# Reshaping a nanobody against a DUF2250 protein

The surface that this nanobody covered was mostly helical, with an exposed row of leucines on one helix, a basic arginine beside them, and polar groups along a nearby turn and strand. It belonged to a DUF2250 domain-containing protein from Ignisphaera aggregans, possibly shown here as a single domain.

Target sequence: MSSKSKIISNVMAYVKDEELKSKLENLTPEEVKVLEYFIQNVSVGAIVAVRELKSLYRVEDPRHVIRRLIEKGLLEQGYGNYSLAKSLREALLSILLASKV

Starting nanobody, the binder: QVQLQESGGGLVQPGGSLRLSCIASGRISSNTPLGWFRQVPGKERTFVSGIFWNVDDTYYVNSVKGRFTISRDRAKNTVYLQMNSLKPEDTAVYYCAAMIGLFLNIYWGQGTQVTVSS

Residues are numbered sequentially along each chain, without an antibody numbering scheme. All structures and binding outcomes here were computed, and none was measured. Each variant was made from the best design so far, called the template, and compared with it.

## 1. p.Leu104Thr

In the binder's CDR3, Leu104 rested against target Ile7 and Leu92. With threonine there, predicted binding was weaker, and the template stayed. The variant could not be placed reliably on the target. A short, polar side chain probably made a poor bridge between two hydrophobic residues.

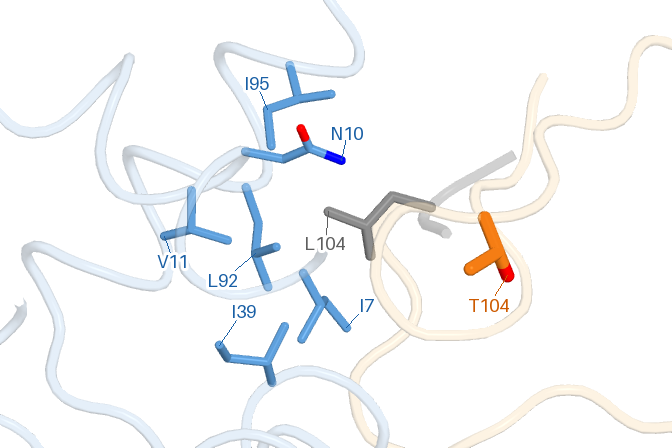
Position 104 in p.Leu104Thr near target Ile7 and Leu92, with the old side chain gray, the new one orange and target residues blue. Here and below, any dashes link polar atoms that lie close in one sampled model; the description keeps to bonds found in a majority of the models.

## 2. p.Leu34Val

Leu34, in the binder's CDR1, only grazed target Leu96. Valine brought a predicted gain and entered the template. It was just as marginal a contact, and binder Phe103 lost its packing on target Lys6, so the interface offered no clear explanation.

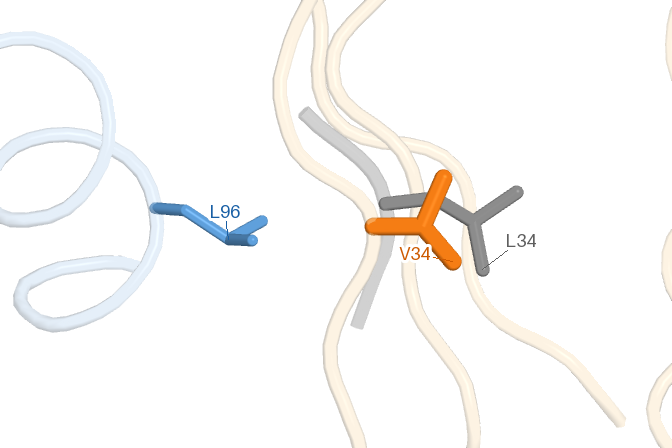
The p.Leu34Val replacement beside target Leu96.

## 3. p.Val55Arg and p.Met99Leu

The binder's CDR2 Val55 lay against target Val42 and Arg89, and its CDR3 Met99 against target Leu92 and Ile95. Predicted binding was sharply reduced, and neither replacement was kept. Leu99 retained both partners. Arg55 also kept its partners, reached target Ser43 and hydrogen-bonded to target Ser83, while bringing positive charge close to Arg89. Repulsion was conceivable, but these contacts did not establish the cause.

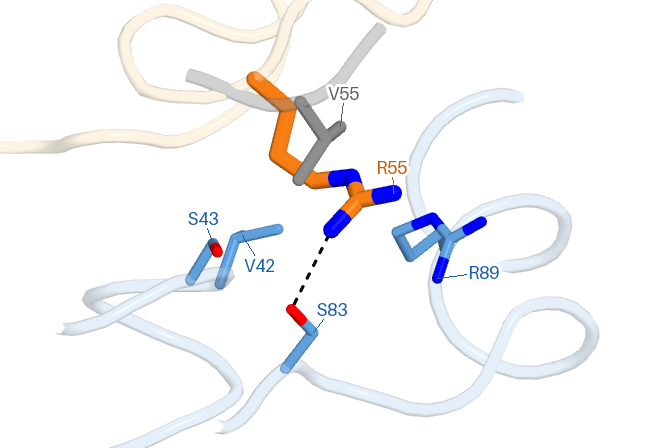
The p.Val55Arg replacement among target Val42, Ser43, Ser83 and Arg89.

## 4. p.Asn54Ser and p.Ile106Tyr

Binder Asn54, in CDR2, hydrogen-bonded to the backbone of target Asn41 and Ser43. Binder Ile106, in CDR3, leaned on target Leu96 and Ser99. The pair was far inferior by the score and was dropped. No dependable pose emerged. A shorter hydrogen-bonding side chain, a bulky new ring, or both could have been responsible.

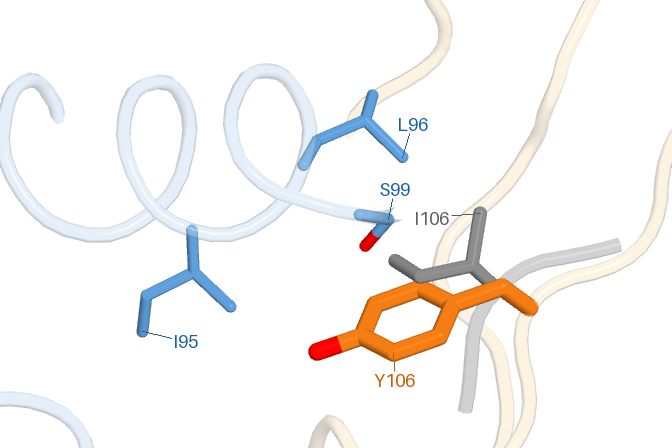
The p.Ile106Tyr replacement near target Ile95, Leu96 and Ser99.

## 5. p.Leu102Met

Leu102 in the binder's CDR3 packed against target Gln40. Predicted binding was improved with methionine, and this variant became the template. Met102 merely brushed target Ile7 and Gln40, while binder Tyr59 lost touch with target Glu90. A flexible chain may have been easier to accommodate here, though no added packing accounted for the gain.

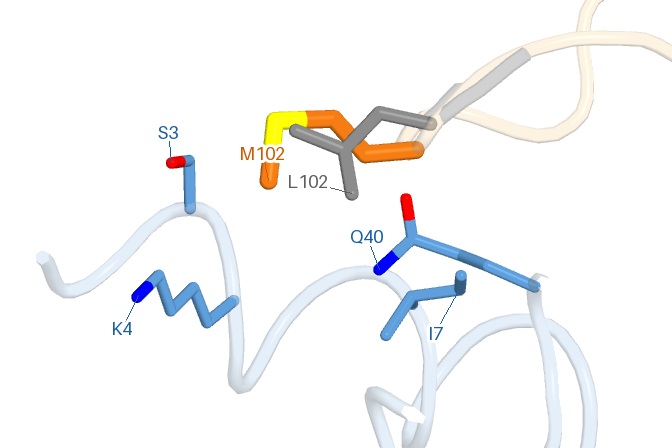
The p.Leu102Met replacement near target Ser3, Lys4, Ile7 and Gln40.

## 6. p.Pro33Met and p.Asn105Arg

The binder's CDR1 Pro33 sat on target Leu92, Leu93 and Leu96, whereas its CDR3 Asn105 had no consistent partner. The result was a large predicted loss, leaving the template in place.

The pose shifted. Met33 held only Leu93, and Arg105 found no stable contact. Some contacts formed elsewhere, but binder Phe37 and Phe52 came off target Leu96 and Leu92, respectively, and binder Asn54 lost its bond to target Asn41. Poorer coverage of the leucines was a plausible cause, though it could not be assigned to either replacement.

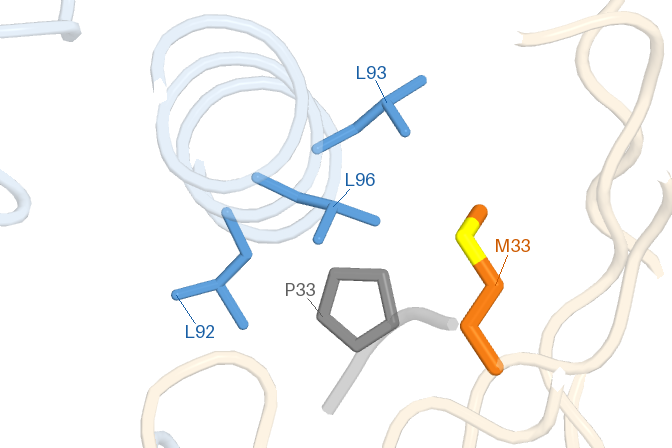
The p.Pro33Met replacement beside target Leu92, Leu93 and Leu96.

## 7. p.Pro33Met and p.Met99Leu

Binder Pro33 touched the three target leucines, and binder Met99 touched target Leu92 and Ile95. Replacing both was predicted to be deleterious, and the pair was set aside. Met33 covered Leu93 and Leu96 but missed Leu92, while Leu99 kept its partners. Binder Thr32 and Phe47 gained contacts as binder Asn31 and Val55 lost some, suggesting that the loops had resettled less favorably.

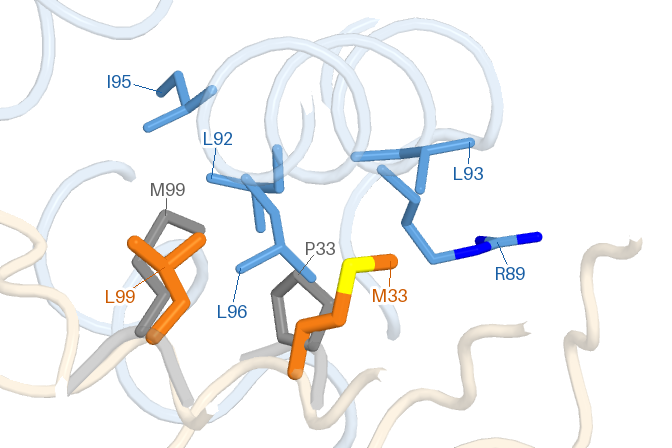
The p.Pro33Met and p.Met99Leu replacements near target Arg89, Leu92, Leu93, Ile95 and Leu96.

## 8. p.Met99Leu

This time binder Met99, packed against target Leu92 and Ile95, was replaced alone. Predicted binding was stronger, and Leu99 joined the template. Its partners were the same, so the less flexible leucine may simply have fitted this hydrophobic site better. The losses in variants 3 and 7 thus seemed to depend on the accompanying replacements.

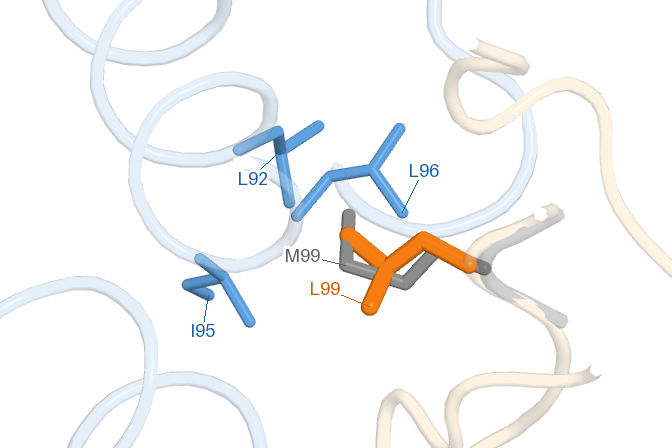
The p.Met99Leu replacement against target Leu92, Ile95 and Leu96.

## 9. p.Ala98Asn and p.Leu104Val

In the binder's CDR3, Ala98 scarcely reached target Leu96, and Leu104 spanned target Ile7 and Leu92. Predicted binding was much weaker, so the template was retained. Asn98 made no lasting contact. Val104 touched target Ile7, Asn10 and Ile95 but no longer Leu92, and binder Val55 and Phe103 also lost contacts. Shortening residue 104 may again have hurt, although the polar Asn98 could have contributed.

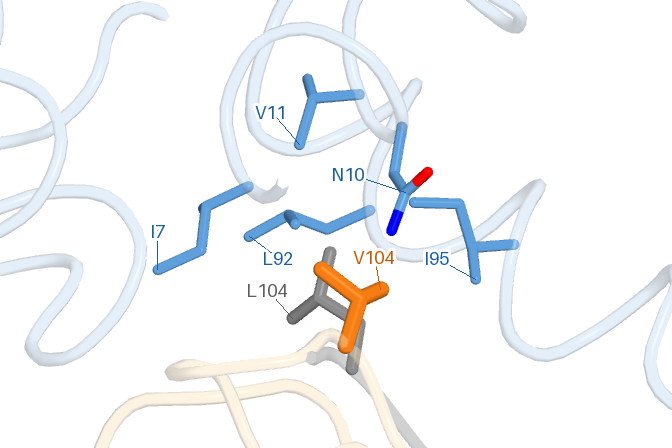
The p.Leu104Val replacement among target Ile7, Asn10, Val11, Leu92 and Ile95.

## 10. p.Asp57Ala and p.Phe103Leu

The binder's CDR2 Asp57 formed a salt bridge with target Arg89, and its CDR3 Phe103 lay against target Lys6. This variant was markedly inferior by the score and was not carried forward. Its position on the target was uncertain. Alanine could not form a salt bridge, making the missing charge a likely suspect, though this pair did not isolate it.

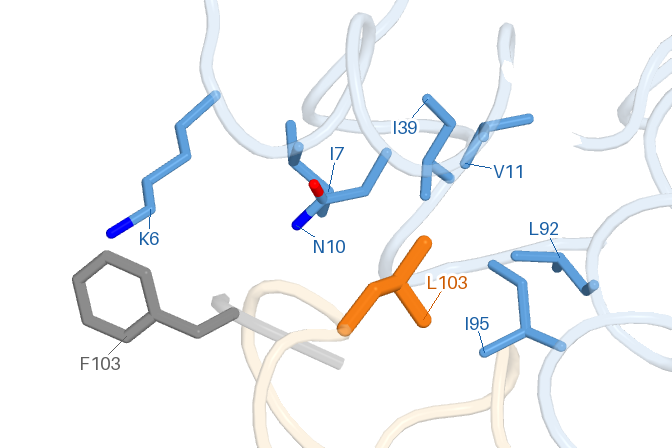
The p.Phe103Leu replacement with target Lys6, Ile7, Asn10 and neighboring residues.

## 11. p.Pro33Met and p.Val55Arg

Binder Pro33 still contacted target Leu92, Leu93 and Leu96, and binder Val55 contacted target Val42 and Arg89. Together the replacements were predicted to be beneficial, and both entered the template.

Met33 packed on Leu93 and Leu96. Arg55 lay along target Val42, Ser43 and Arg89 and hydrogen-bonded to target Ser43 and Ser83, despite the nearby like charge. Binder Ser30 and Thr32 gained hydrogen bonds to target Gln40, while binder Asn31 and Asn54 each gave up a bond to the target backbone. Each replacement had appeared in losing variants, so the gain probably depended on their combination or on the updated template.

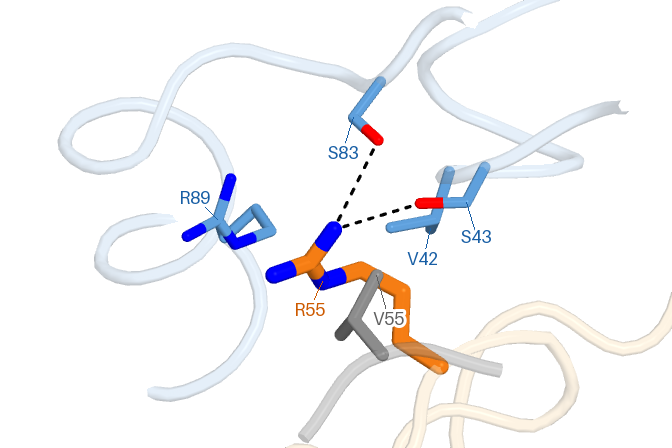
The p.Val55Arg replacement alongside target Val42, Ser43, Ser83 and Arg89.

## 12. p.Asn31His and p.Asn54Ser

The binder's CDR1 Asn31 only skimmed target Gln40, while its Asn54 bonded to the backbone of target Asn41. Predicted binding was reduced, and the template stood. His31 remained peripheral. Ser54 bonded to the backbone of both Asn41 and target Ser43, but binder Arg55 lost its own bond to Ser43, and binder Met102 left target Ile7. The new bond may only have displaced an existing one.

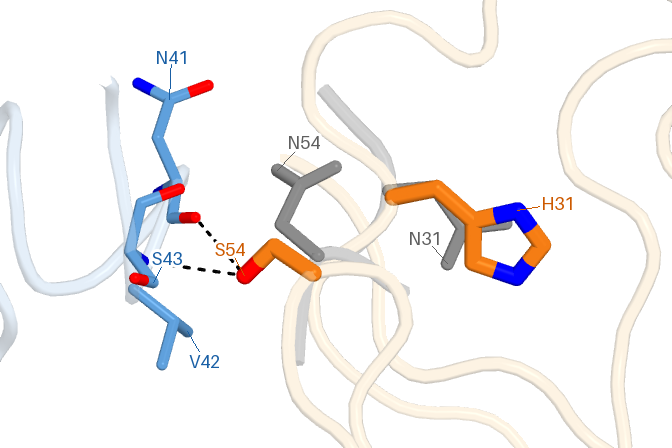
The p.Asn54Ser and p.Asn31His replacements near target Asn41, Val42 and Ser43.

## 13. p.Leu104Phe

Binder Leu104, between target Ile7 and Leu92, was exchanged for an aromatic residue. A steep predicted loss followed, and leucine stayed. Phe104 touched only Ile7. Binder Ser30 lost its bond to target Gln40, and binder Thr32 lost packing on Gln40 and Leu92. The ring was probably too bulky for a site where smaller residues had also fared poorly.

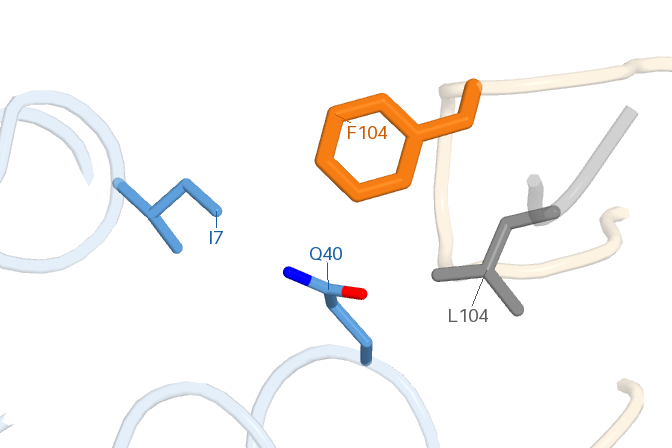
The p.Leu104Phe replacement with target Ile7 and Gln40.

## 14. p.Met102Ala

By now binder Met102 contacted target Ile7, Glu36 and Gln40. With alanine, predicted binding was essentially unchanged, and the template kept methionine. Ala102 hardly reached Ile7 and Gln40, implying that packing here contributed little. The earlier gain might have come mainly from removing leucine.

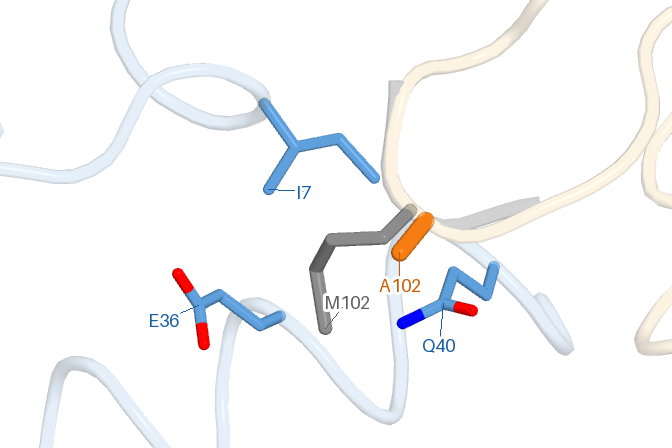
The p.Met102Ala replacement near target Ile7, Glu36 and Gln40.

## 15. p.Phe52Ile and p.Asn54Ser

In the binder's CDR2, Phe52 nestled against target Val42, Arg89 and Leu92, and Asn54 bonded to the backbone of target Asn41. The pair was predicted to be strongly deleterious and was discarded. No convincing pose was found. Because Ser54 had allowed one in variant 12, losing the broad aromatic face was the likelier cause, although it was not tested alone.

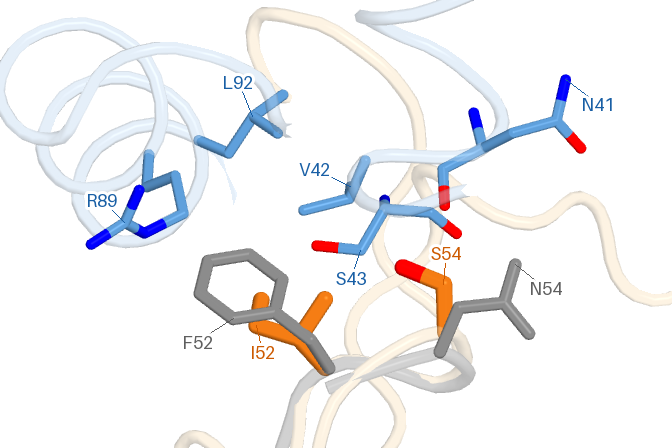
The p.Phe52Ile and p.Asn54Ser replacements near target Asn41, Val42, Ser43, Arg89 and Leu92.

## 16. p.Phe103Leu

Binder Phe103, resting on target Lys6, was now replaced by itself. The change was predicted to be neutral, so the template remained. Leu103 made the same contact, suggesting that the lysine needed no aromatic partner. This strengthened the suspicion that p.Asp57Ala drove the loss in variant 10.

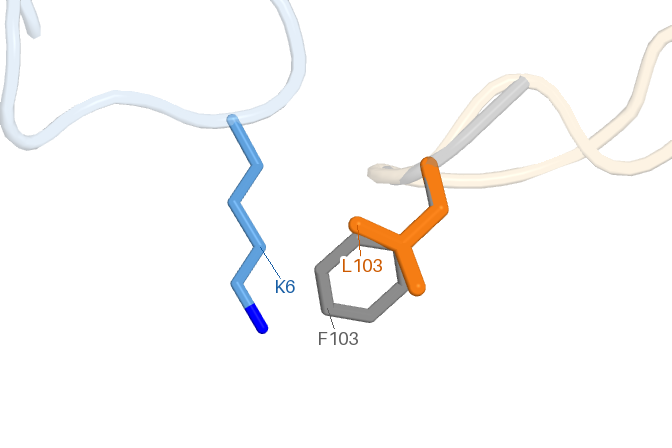
The p.Phe103Leu replacement against target Lys6.

## 17. p.Leu99Val

Binder Leu99 packed against target Ile95 and Leu96 in this template. Valine made predicted binding far weaker and was not adopted. The variant had no well-defined pose. Valine was probably too short to fill a space that both methionine and leucine had reached.

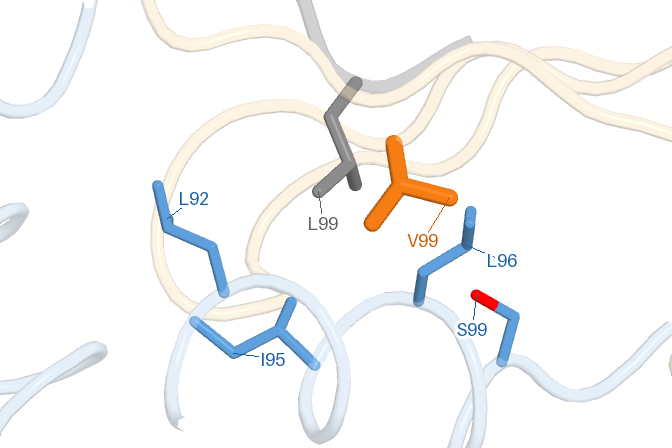
The p.Leu99Val replacement near target Leu92, Ile95, Leu96 and Ser99.

## 18. p.Asp57Glu and p.Ile106Thr

Binder Asp57 paired with target Arg89, and binder Ile106 touched target Ser99. The variant was superior by the score and became the template.

Glu57 preserved the salt bridge and added packing along Arg89. Thr106 stayed against Ser99 and hydrogen-bonded to it. The backbone of binder Phe103 gained a bond to target Asn10, while binder Met102 left target Glu36. A longer acid and a hydroxyl facing a serine both made chemical sense, but their contributions could not be separated.

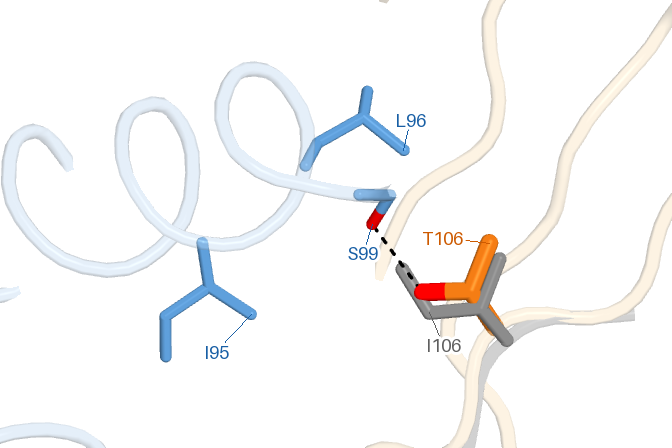
The p.Ile106Thr replacement beside target Ile95, Leu96 and Ser99.

## 19. p.Ser30Asp and p.Phe52Trp

The binder's CDR1 Ser30 hydrogen-bonded to target Gln40, and its Phe52 packed on target Val42, Arg89 and Leu92. Predicted binding was greatly reduced, and neither replacement was kept. The variant could not be positioned with confidence. Tryptophan may have crowded its site, or aspartate may have disturbed the bond to Gln40.

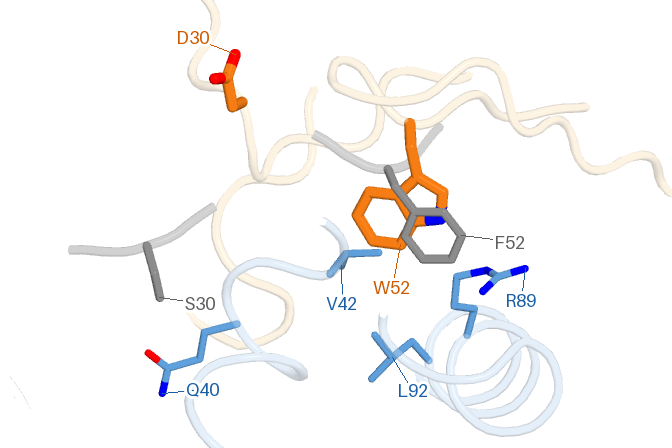
The p.Phe52Trp and p.Ser30Asp replacements near target Gln40, Val42, Arg89 and Leu92.

## What the predictions favored

The best design was variant 18, which carried p.Pro33Met, p.Leu34Val, p.Val55Arg, p.Asp57Glu, p.Met99Leu, p.Leu102Met and p.Ile106Thr. It was far superior to the starting nanobody by the score, and its interface was modelled with confidence.

Final nanobody: QVQLQESGGGLVQPGGSLRLSCIASGRISSNTMVGWFRQVPGKERTFVSGIFWNRDETYYVNSVKGRFTISRDRAKNTVYLQMNSLKPEDTAVYYCAALIGMFLNTYWGQGTQVTVSS

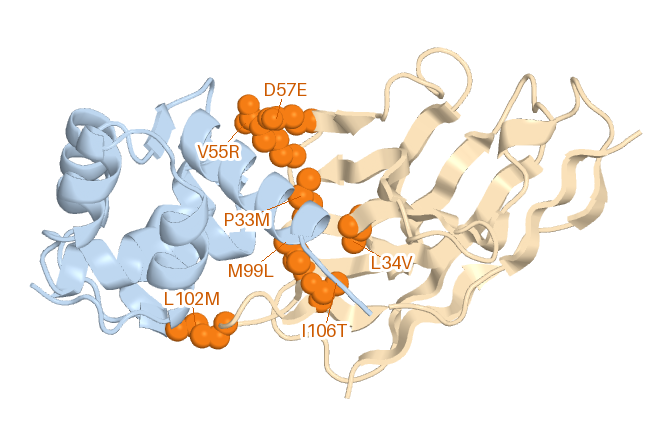
The final complex, with the target pale blue, the binder pale orange and the side chains that differ from the start as orange spheres.

The predictions favored close-fitting hydrophobic cover for the target helix from Leu92 to Leu97, supplied by binder Met33, Phe52, Leu99 and Leu104, with framework Phe37 and Phe47 alongside. Size appeared to matter: leucine was the best residue tried at binder positions 99 and 104, and both variants that replaced Phe52 fared much worse, though each carried a second change.

Around that core, the favored design offered polar partners. It had an acid at binder position 57 for target Arg89, hydroxyls at 30 and 106 for target Gln40 and Ser99, and Asn54 for the backbone of target Asn41. Binder Arg55 reached target Ser43 and Ser83, but gave a predicted gain only together with Met33. Binder positions 102 and 103 tolerated smaller side chains.

The changes to avoid, as far as the predictions went, were shortening binder residue 99, shrinking or enlarging 104 and, less certainly, resizing 52, putting serine at 54 or removing the negative charge that faced target Arg89.